# Side-chain substitutions in a minibinder against a RelE/ParE family toxin

A phenylalanine, flanked in sequence by alanines, projects from a helix of the target, a type II toxin-antitoxin system RelE/ParE family toxin from Gemmatimonas sp. An 80-residue helical minibinder was modelled against this surface. All structures were computed, and every statement about binding is a prediction drawn from them, not a measurement.

Target sequence: MPRPVLPTPVADADIADAFAWNEVRVRGHGSDFLAELAATFSFLEEFPGAYLKMRGETRRAVVLRFPYGVFHLVDPDSTSVTGVLHFRRDPPAWPVNTDV

Starting binder: NKKEKRRLRLLVAIMYRVTKVLVARLKKHPSPQAANIAESLKKSLENTLKNKEITKKDAATARKAIRKLKKVLEEYDESQ

Structure prediction before any mutation:
Amino acid sequence: MPRPVLPTPVADADIADAFAWNEVRVRGHGSDFLAELAATFSFLEEFPGAYLKMRGETRRAVVLRFPYGVFHLVDPDSTSVTGVLHFRRDPPAWPVNTDV
Amino acid sequence: NKKEKRRLRLLVAIMYRVTKVLVARLKKHPSPQAANIAESLKKSLENTLKNKEITKKDAATARKAIRKLKKVLEEYDESQ
């Protein structure tokens, strides 16, 4: 049964940053990015486990035509989008344990 | 079809989330005109999301909303 795709507040900020950056560089690219992101979210609603785990339980989908990863966690009730980052800004390693 | 309508709803929802972020950020900059534009856009997207289905007219409204959002961002950049 499909589950909703729900961005975290951090992911919301990532998406806003990506929109602004792309729109400033080339008029219309911000809008195009959001359209492709919507297609990625739609795919994840149907196929939340389609992408391999990259680090721990976090998976990375890619946005068509834009160099962005959609980082997500799959749970029984939803898929949480924890980050939307340009390929040169991959998230830090998780979990970061400072006991060492 | 249903998949196209779902994608349109997701697009409008994403624009709404982006607009909420921008409204919050613009309140930290003294630009009431930019903040008013972004707030009006936020309300328009909220109303669109209340519809049971997203239509072709809603898609046209969403595109118009994204152009307004671009204008808000250009004004923000000029203020930097």

At the start, binder helix 1 laid L10, L11, I14, V18 and V21 along a largely nonpolar stretch of the target, while its R6, R17 and R25 formed salt bridges with target E45, D12 and D17, respectively. From binder helix 3, I66 touched target F19 and K70 touched target E23. Each variant carried binder substitutions made on the running best, initially the starting design, and was compared with it.

## 1. L11I/R25Q

L11I/R25Q was predicted to bind more weakly and was set aside. In helix 1, the β-branched isoleucine left target L34 for A35 and A38, trading a large hydrophobic partner for small ones. Glutamine gave up the salt bridge to target D17. The two effects could not be separated.

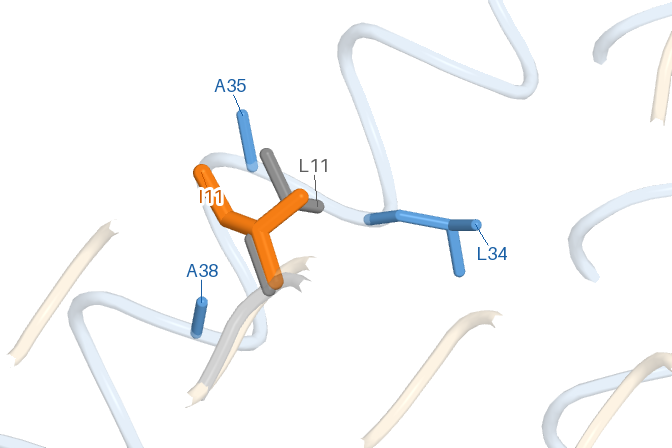
L11I beside target L34, A35 and A38, with the old side chain gray, the new one orange and target residues blue. Dashes in these pictures mark polar contacts in a single prediction; some don't hold up in repeat predictions, and the text doesn't count them.

## 2. L10F/L11I

Pairing L10F with L11I also gave worse predicted binding. Phenylalanine retained leucine's contacts with target A38, F41, S42 and E45. I11 again moved from target L34 to A35 and A38, although binder I14 picked up L34. Its presence in both weaker variants made L11I a suspect, but it was never tested alone.

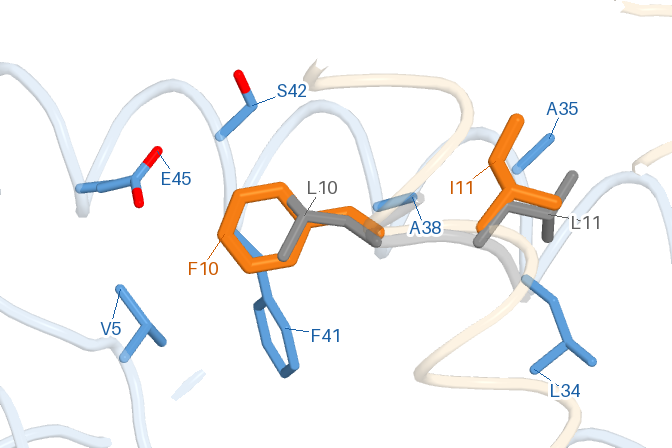
L10F/L11I with target L34, A35, A38, F41, S42 and E45.

## 3. R7K

R7K left predicted binding about the same and was not retained. The helix 1 arginine had only grazed target A38, A39 and S42, whereas lysine rested against A39 and S42. Exchanging one long cation for another apparently mattered little beside these uncharged residues.

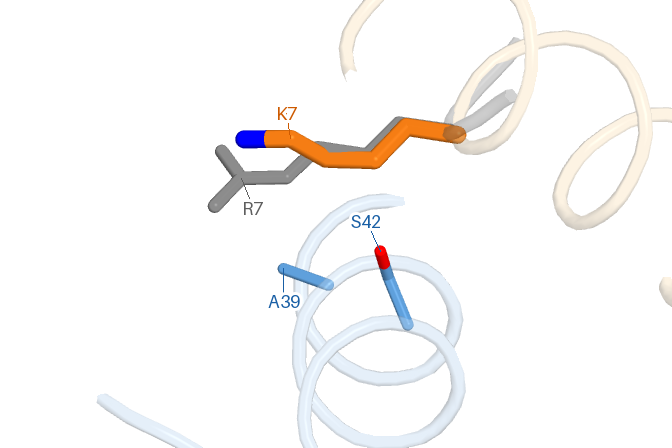
R7K next to target A39 and S42.

## 4. V18R/D77E

The V18R/D77E variant was predicted to bind far more weakly, and its placement on the target was uncertain. V18 had sat against target I15 and A16, while D77 in helix 3 had no lasting contact. Forcing a long, charged arginine into that nonpolar patch was the likelier cause.

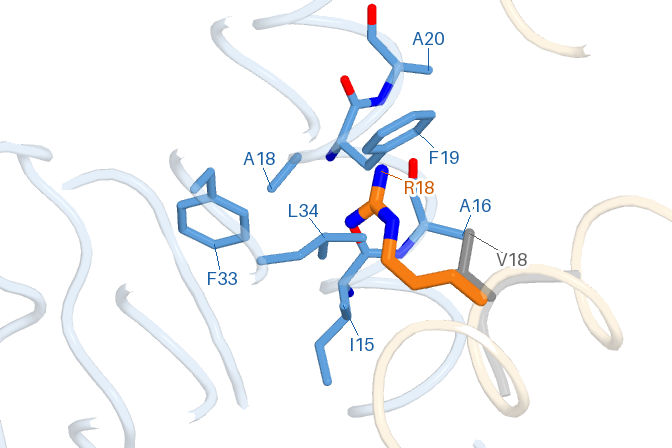
V18R, with the variant laid onto the earlier pose, near target I15, A16, F19 and L34.

## 5. I14K/R25D

Predicted binding was also much worse with I14K/R25D, which yielded no reliable model of the complex. I14 had occupied a hydrophobic patch formed by target L37, A38 and F41, where burying a lysine would be costly. Aspartate at 25 might additionally have repelled target D17, the arginine's former partner.

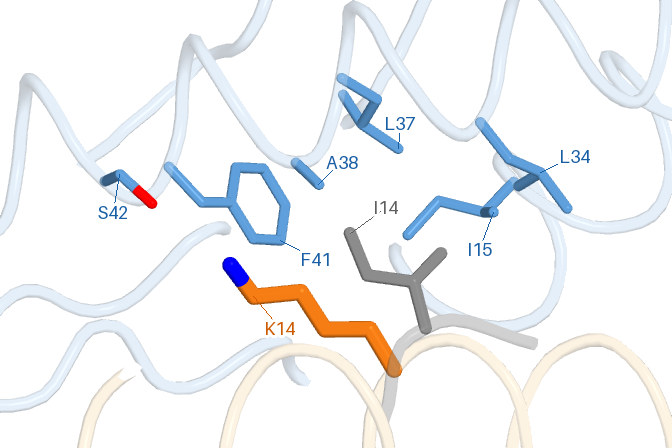
I14K among target L34, L37, A38 and F41.

## 6. R6W/R25L

With R6W/R25L, the binder was predicted to bind far worse. Tryptophan lay against target E45 and hydrogen-bonded to it, but could not replace the arginine's charge pairing, and L25 had no stable partner. Binder L10 lost target A38 and binder R17 lost its hydrogen bond to the target P7 backbone. New contacts from binder V18 to target F19 and L34 evidently did not compensate.

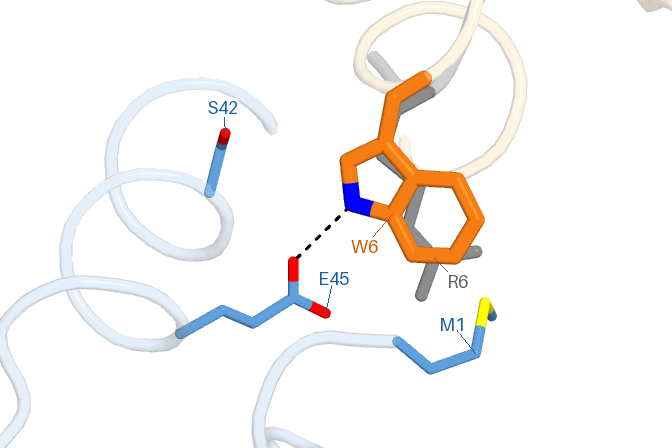
R6W near target S42 and E45.

## 7. V18Y/D77Y

V18Y/D77Y was expected to bind more weakly than the running best. Y18 kept target A16 and reached F19 but lost I15, and binder V21 slipped off target A13. Position 77 remained out of contact. As with arginine, the result suggested that position 18 had little room for a large side chain.

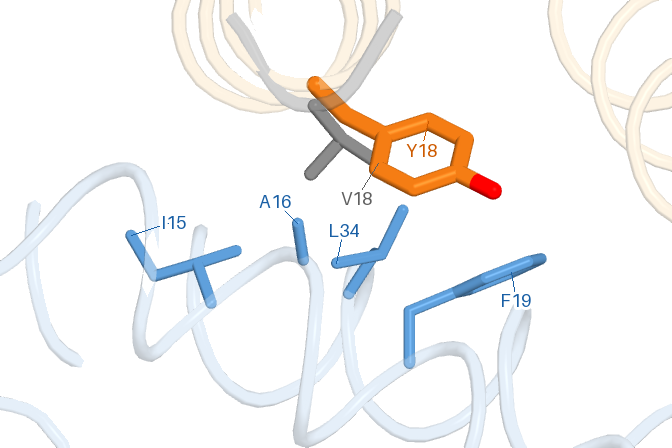
V18Y beside target I15, A16, F19 and L34.

## 8. K3M/I66M

No appreciable change in predicted binding followed K3M/I66M, and neither substitution was kept. Methionine at 3 merely brushed target E46, as lysine had, and M66 preserved isoleucine's hydrophobic contact with target F19. Binder V18 gained target F19 and L34, and binder R63 paired with target D32, without evident benefit.

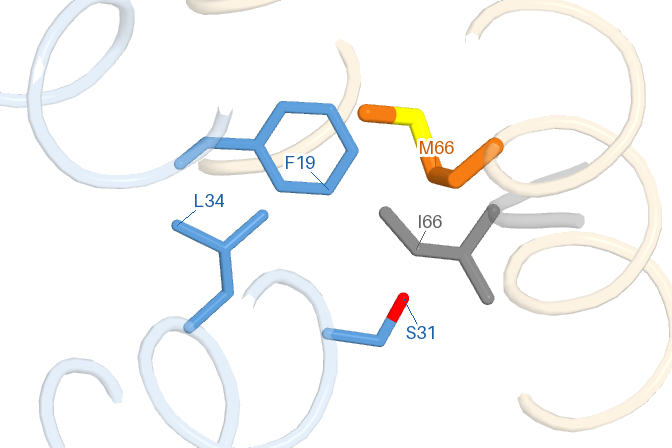
I66M with target F19, S31 and L34.

## 9. V21G/L69K

The model predicted worse binding for V21G/L69K. V21 had covered target D12, A13 and A16, whereas glycine scarcely reached A16, and other contacts shifted around it. Removing the side chain probably left a gap and loosened helix 1. Position 69 stayed clear of the target, although lysine there could have disturbed the binder's own fold.

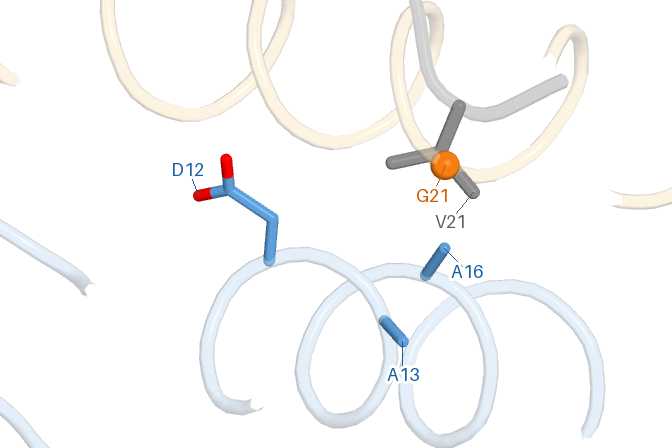
V21G opposite target D12, A13 and A16.

## 10. L69V/L73Y

L69V/L73Y was predicted to bind about as well as the starting design, which remained the running best. Neither helix 3 position held a contact with the target before or after, consistent with the neutral result, although binder I14 and V18 both gained target L34.

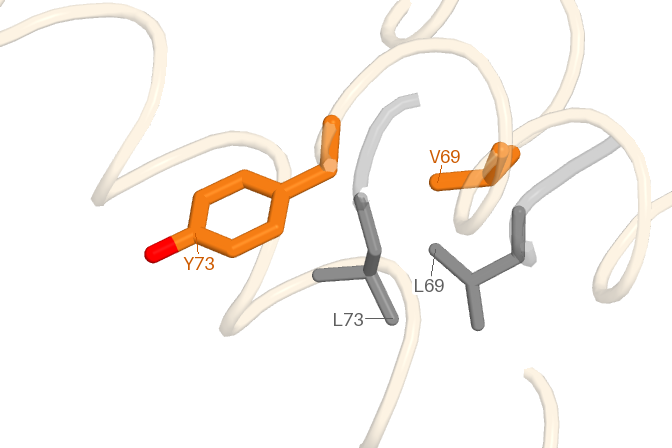
L69V/L73Y, with the old binder laid onto the new pose and no target residue close enough to draw.

## 11. K70R/S79A

Predicted binding was essentially unchanged by K70R/S79A, so the pair was dropped. Arginine kept lysine's charge and its contact with target E23, and also reached F19. Position 79, near the end of helix 3, stayed away from the target.

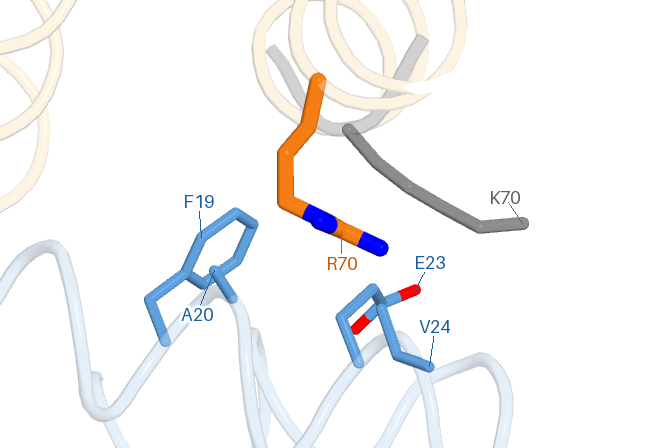
K70R near target F19 and E23, with the old binder laid onto the new pose.

## 12. R25P

R25P was predicted to bind more tightly and became the running best. Proline made no sustained target contact, so the salt bridge to target D17 was dispensable. Binder V18 gained target F19 and L34, and binder L22 gained F19, while binder V21 and K70 lost target A13 and E23, respectively.

Proline restricts the backbone and may have reshaped this part of helix 1 for better hydrophobic packing. The V18 contacts had also appeared in variants that did not improve, so they could not be the whole explanation.

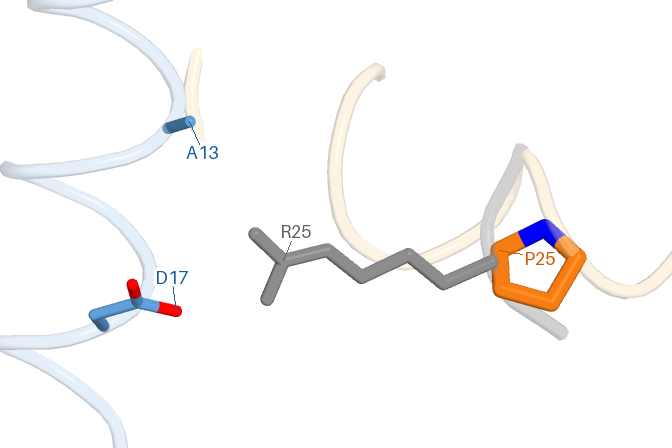
R25P beside target A13 and D17.

## 13. L10M/M15L

On the R25P background, L10M/M15L was predicted to bind far more weakly. M10 kept target A38, F41 and E45 but lost S42, while L15 settled against target L34, which methionine had hardly reached. Binder V18 and L22 both lost target F19. These mild exchanges may have pulled helix 1 away from that ring, although the contacts only partly explained so large a decline.

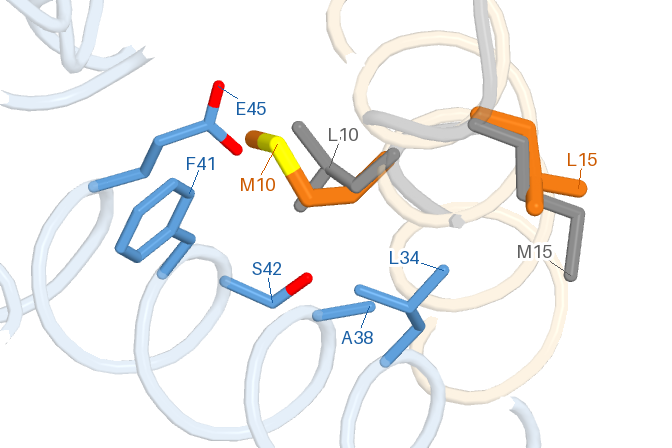
L10M/M15L with target L34, A38, F41, S42 and E45.

## 14. R63L/E74L

For R63L/E74L, both in helix 3, the prediction was weaker binding. L63 still touched target S31 but could not keep the salt bridge to D32, and position 74 remained marginal to target V24. Binder R67 paired with target E23, but binder V18 and L22 again lost target F19. Either the lost charge pair or the lost packing could have been responsible.

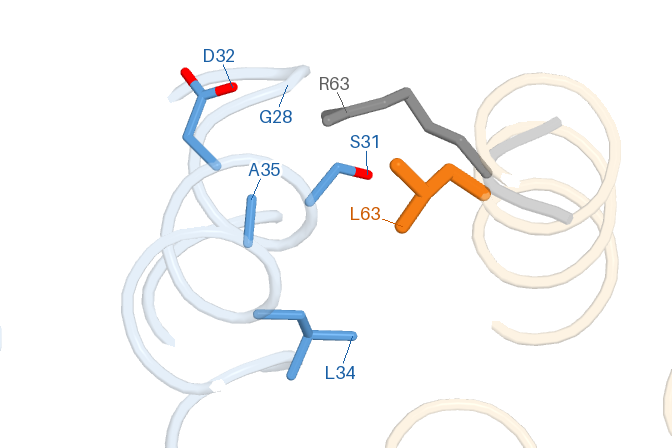
R63L near target S31 and D32.

## 15. R7E/K70E

R7E/K70E was predicted to bind better, and both charge reversals were carried forward. E7 extended the contact at target A39 to A38 and S42. K70 had lain on target F19 and A20; E70 touched F19 and E23 and hydrogen-bonded to both the backbone and side chain of target S31.

A carboxylate accepts hydrogen bonds as lysine cannot, and a new salt bridge from binder R67 to target E23 may have offset the like charges of E70 and E23. Neither substitution could be credited alone.

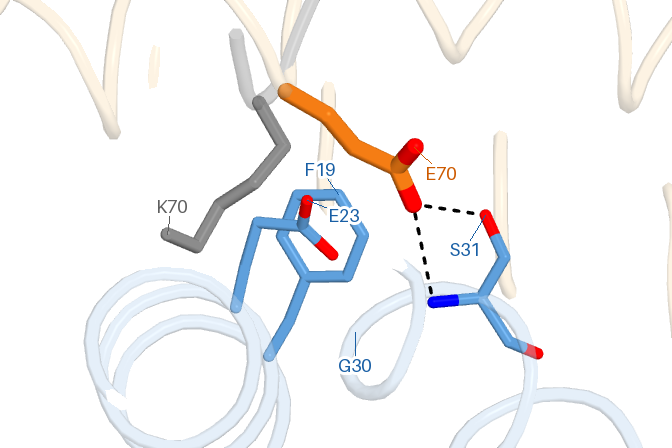
K70E with target F19, E23 and S31, the old binder laid onto the new pose.

## 16. E74K/D77E

E74K/D77E gave a design predicted to bind worse, and it was discarded. Lysine removed the close approach of binder E74 to the like-charged target E23 and hydrogen-bonded to the target V24 backbone. E77 rested on V24, as aspartate had. These seemingly favorable contacts did not account for the outcome.

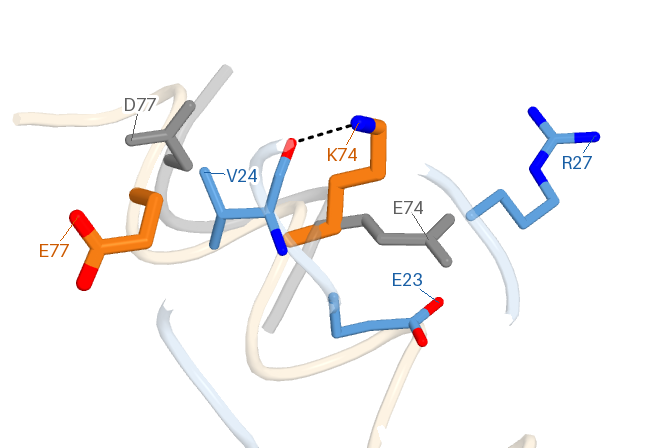
E74K/D77E beside target E23, V24 and R27.

## 17. L10Y/R17V

Tighter binding was predicted for L10Y/R17V, which became the running best. Tyrosine kept leucine's contacts with target F41, S42 and E45, added V5 and A38, and hydrogen-bonded to E45 and the V5 backbone. V17 still touched target D12 but gave up the salt bridge and the contact with target P7. The binder shifted, and its R6 exchanged the salt bridge to target E45 for hydrogen bonds to S42.

Tyrosine's hydroxyl offered bonding unavailable to phenylalanine or methionine, a plausible advantage, although R17V may have contributed as well.

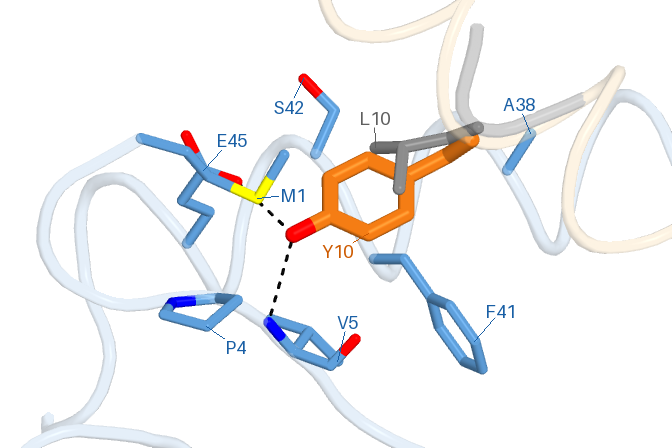
L10Y among target V5, A38, F41, S42 and E45.

## The final design and the preferences of the target

The best design overall carried R7E/L10Y/R17V/R25P/K70E and was predicted, with a confidently modelled interface, to bind far more tightly than the start.

Final binder: NKKEKRELRYLVAIMYVVTKVLVAPLKKHPSPQAANIAESLKKSLENTLKNKEITKKDAATARKAIRKLEKVLEEYDESQ

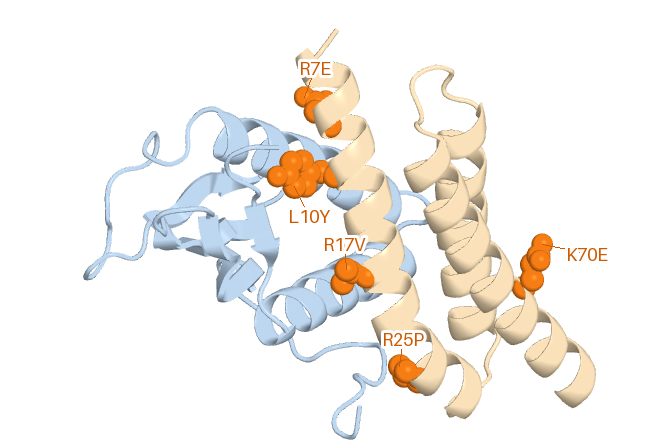
The final complex, with the target pale blue, the binder pale orange and side chains that differ from the start shown as orange spheres.

In the final pose, helix 2 rather than helix 3 supplied the contacts beside helix 1. Binder I37 and L41 covered target F19, binder S40 and S44 hydrogen-bonded to target S31, and binder L26 and I37 reached target W94. These positions were never varied.

The predictions favored an aliphatic face on binder helix 1: L11 and I14 against the target's L34 to F41 stretch, compact valines at 18 and 21 over target A16, and L22 on target F19. They favored tyrosine at 10, reaching target V5 and E45, in combination with valine at 17. Proline at 25 was the only improvement isolated to a single substitution, while glutamates at 7 and 70 helped as a pair. Binder R6 and R9 supplied positive charge opposite target E46 and E45, but the salt bridges to target D12 and D17 were expendable.

Although each was tested only alongside another substitution, the predictions argued against charge at 14 or 18, bulk at 18, glycine at 21, isoleucine at 11, methionine at 10 and tryptophan at 6.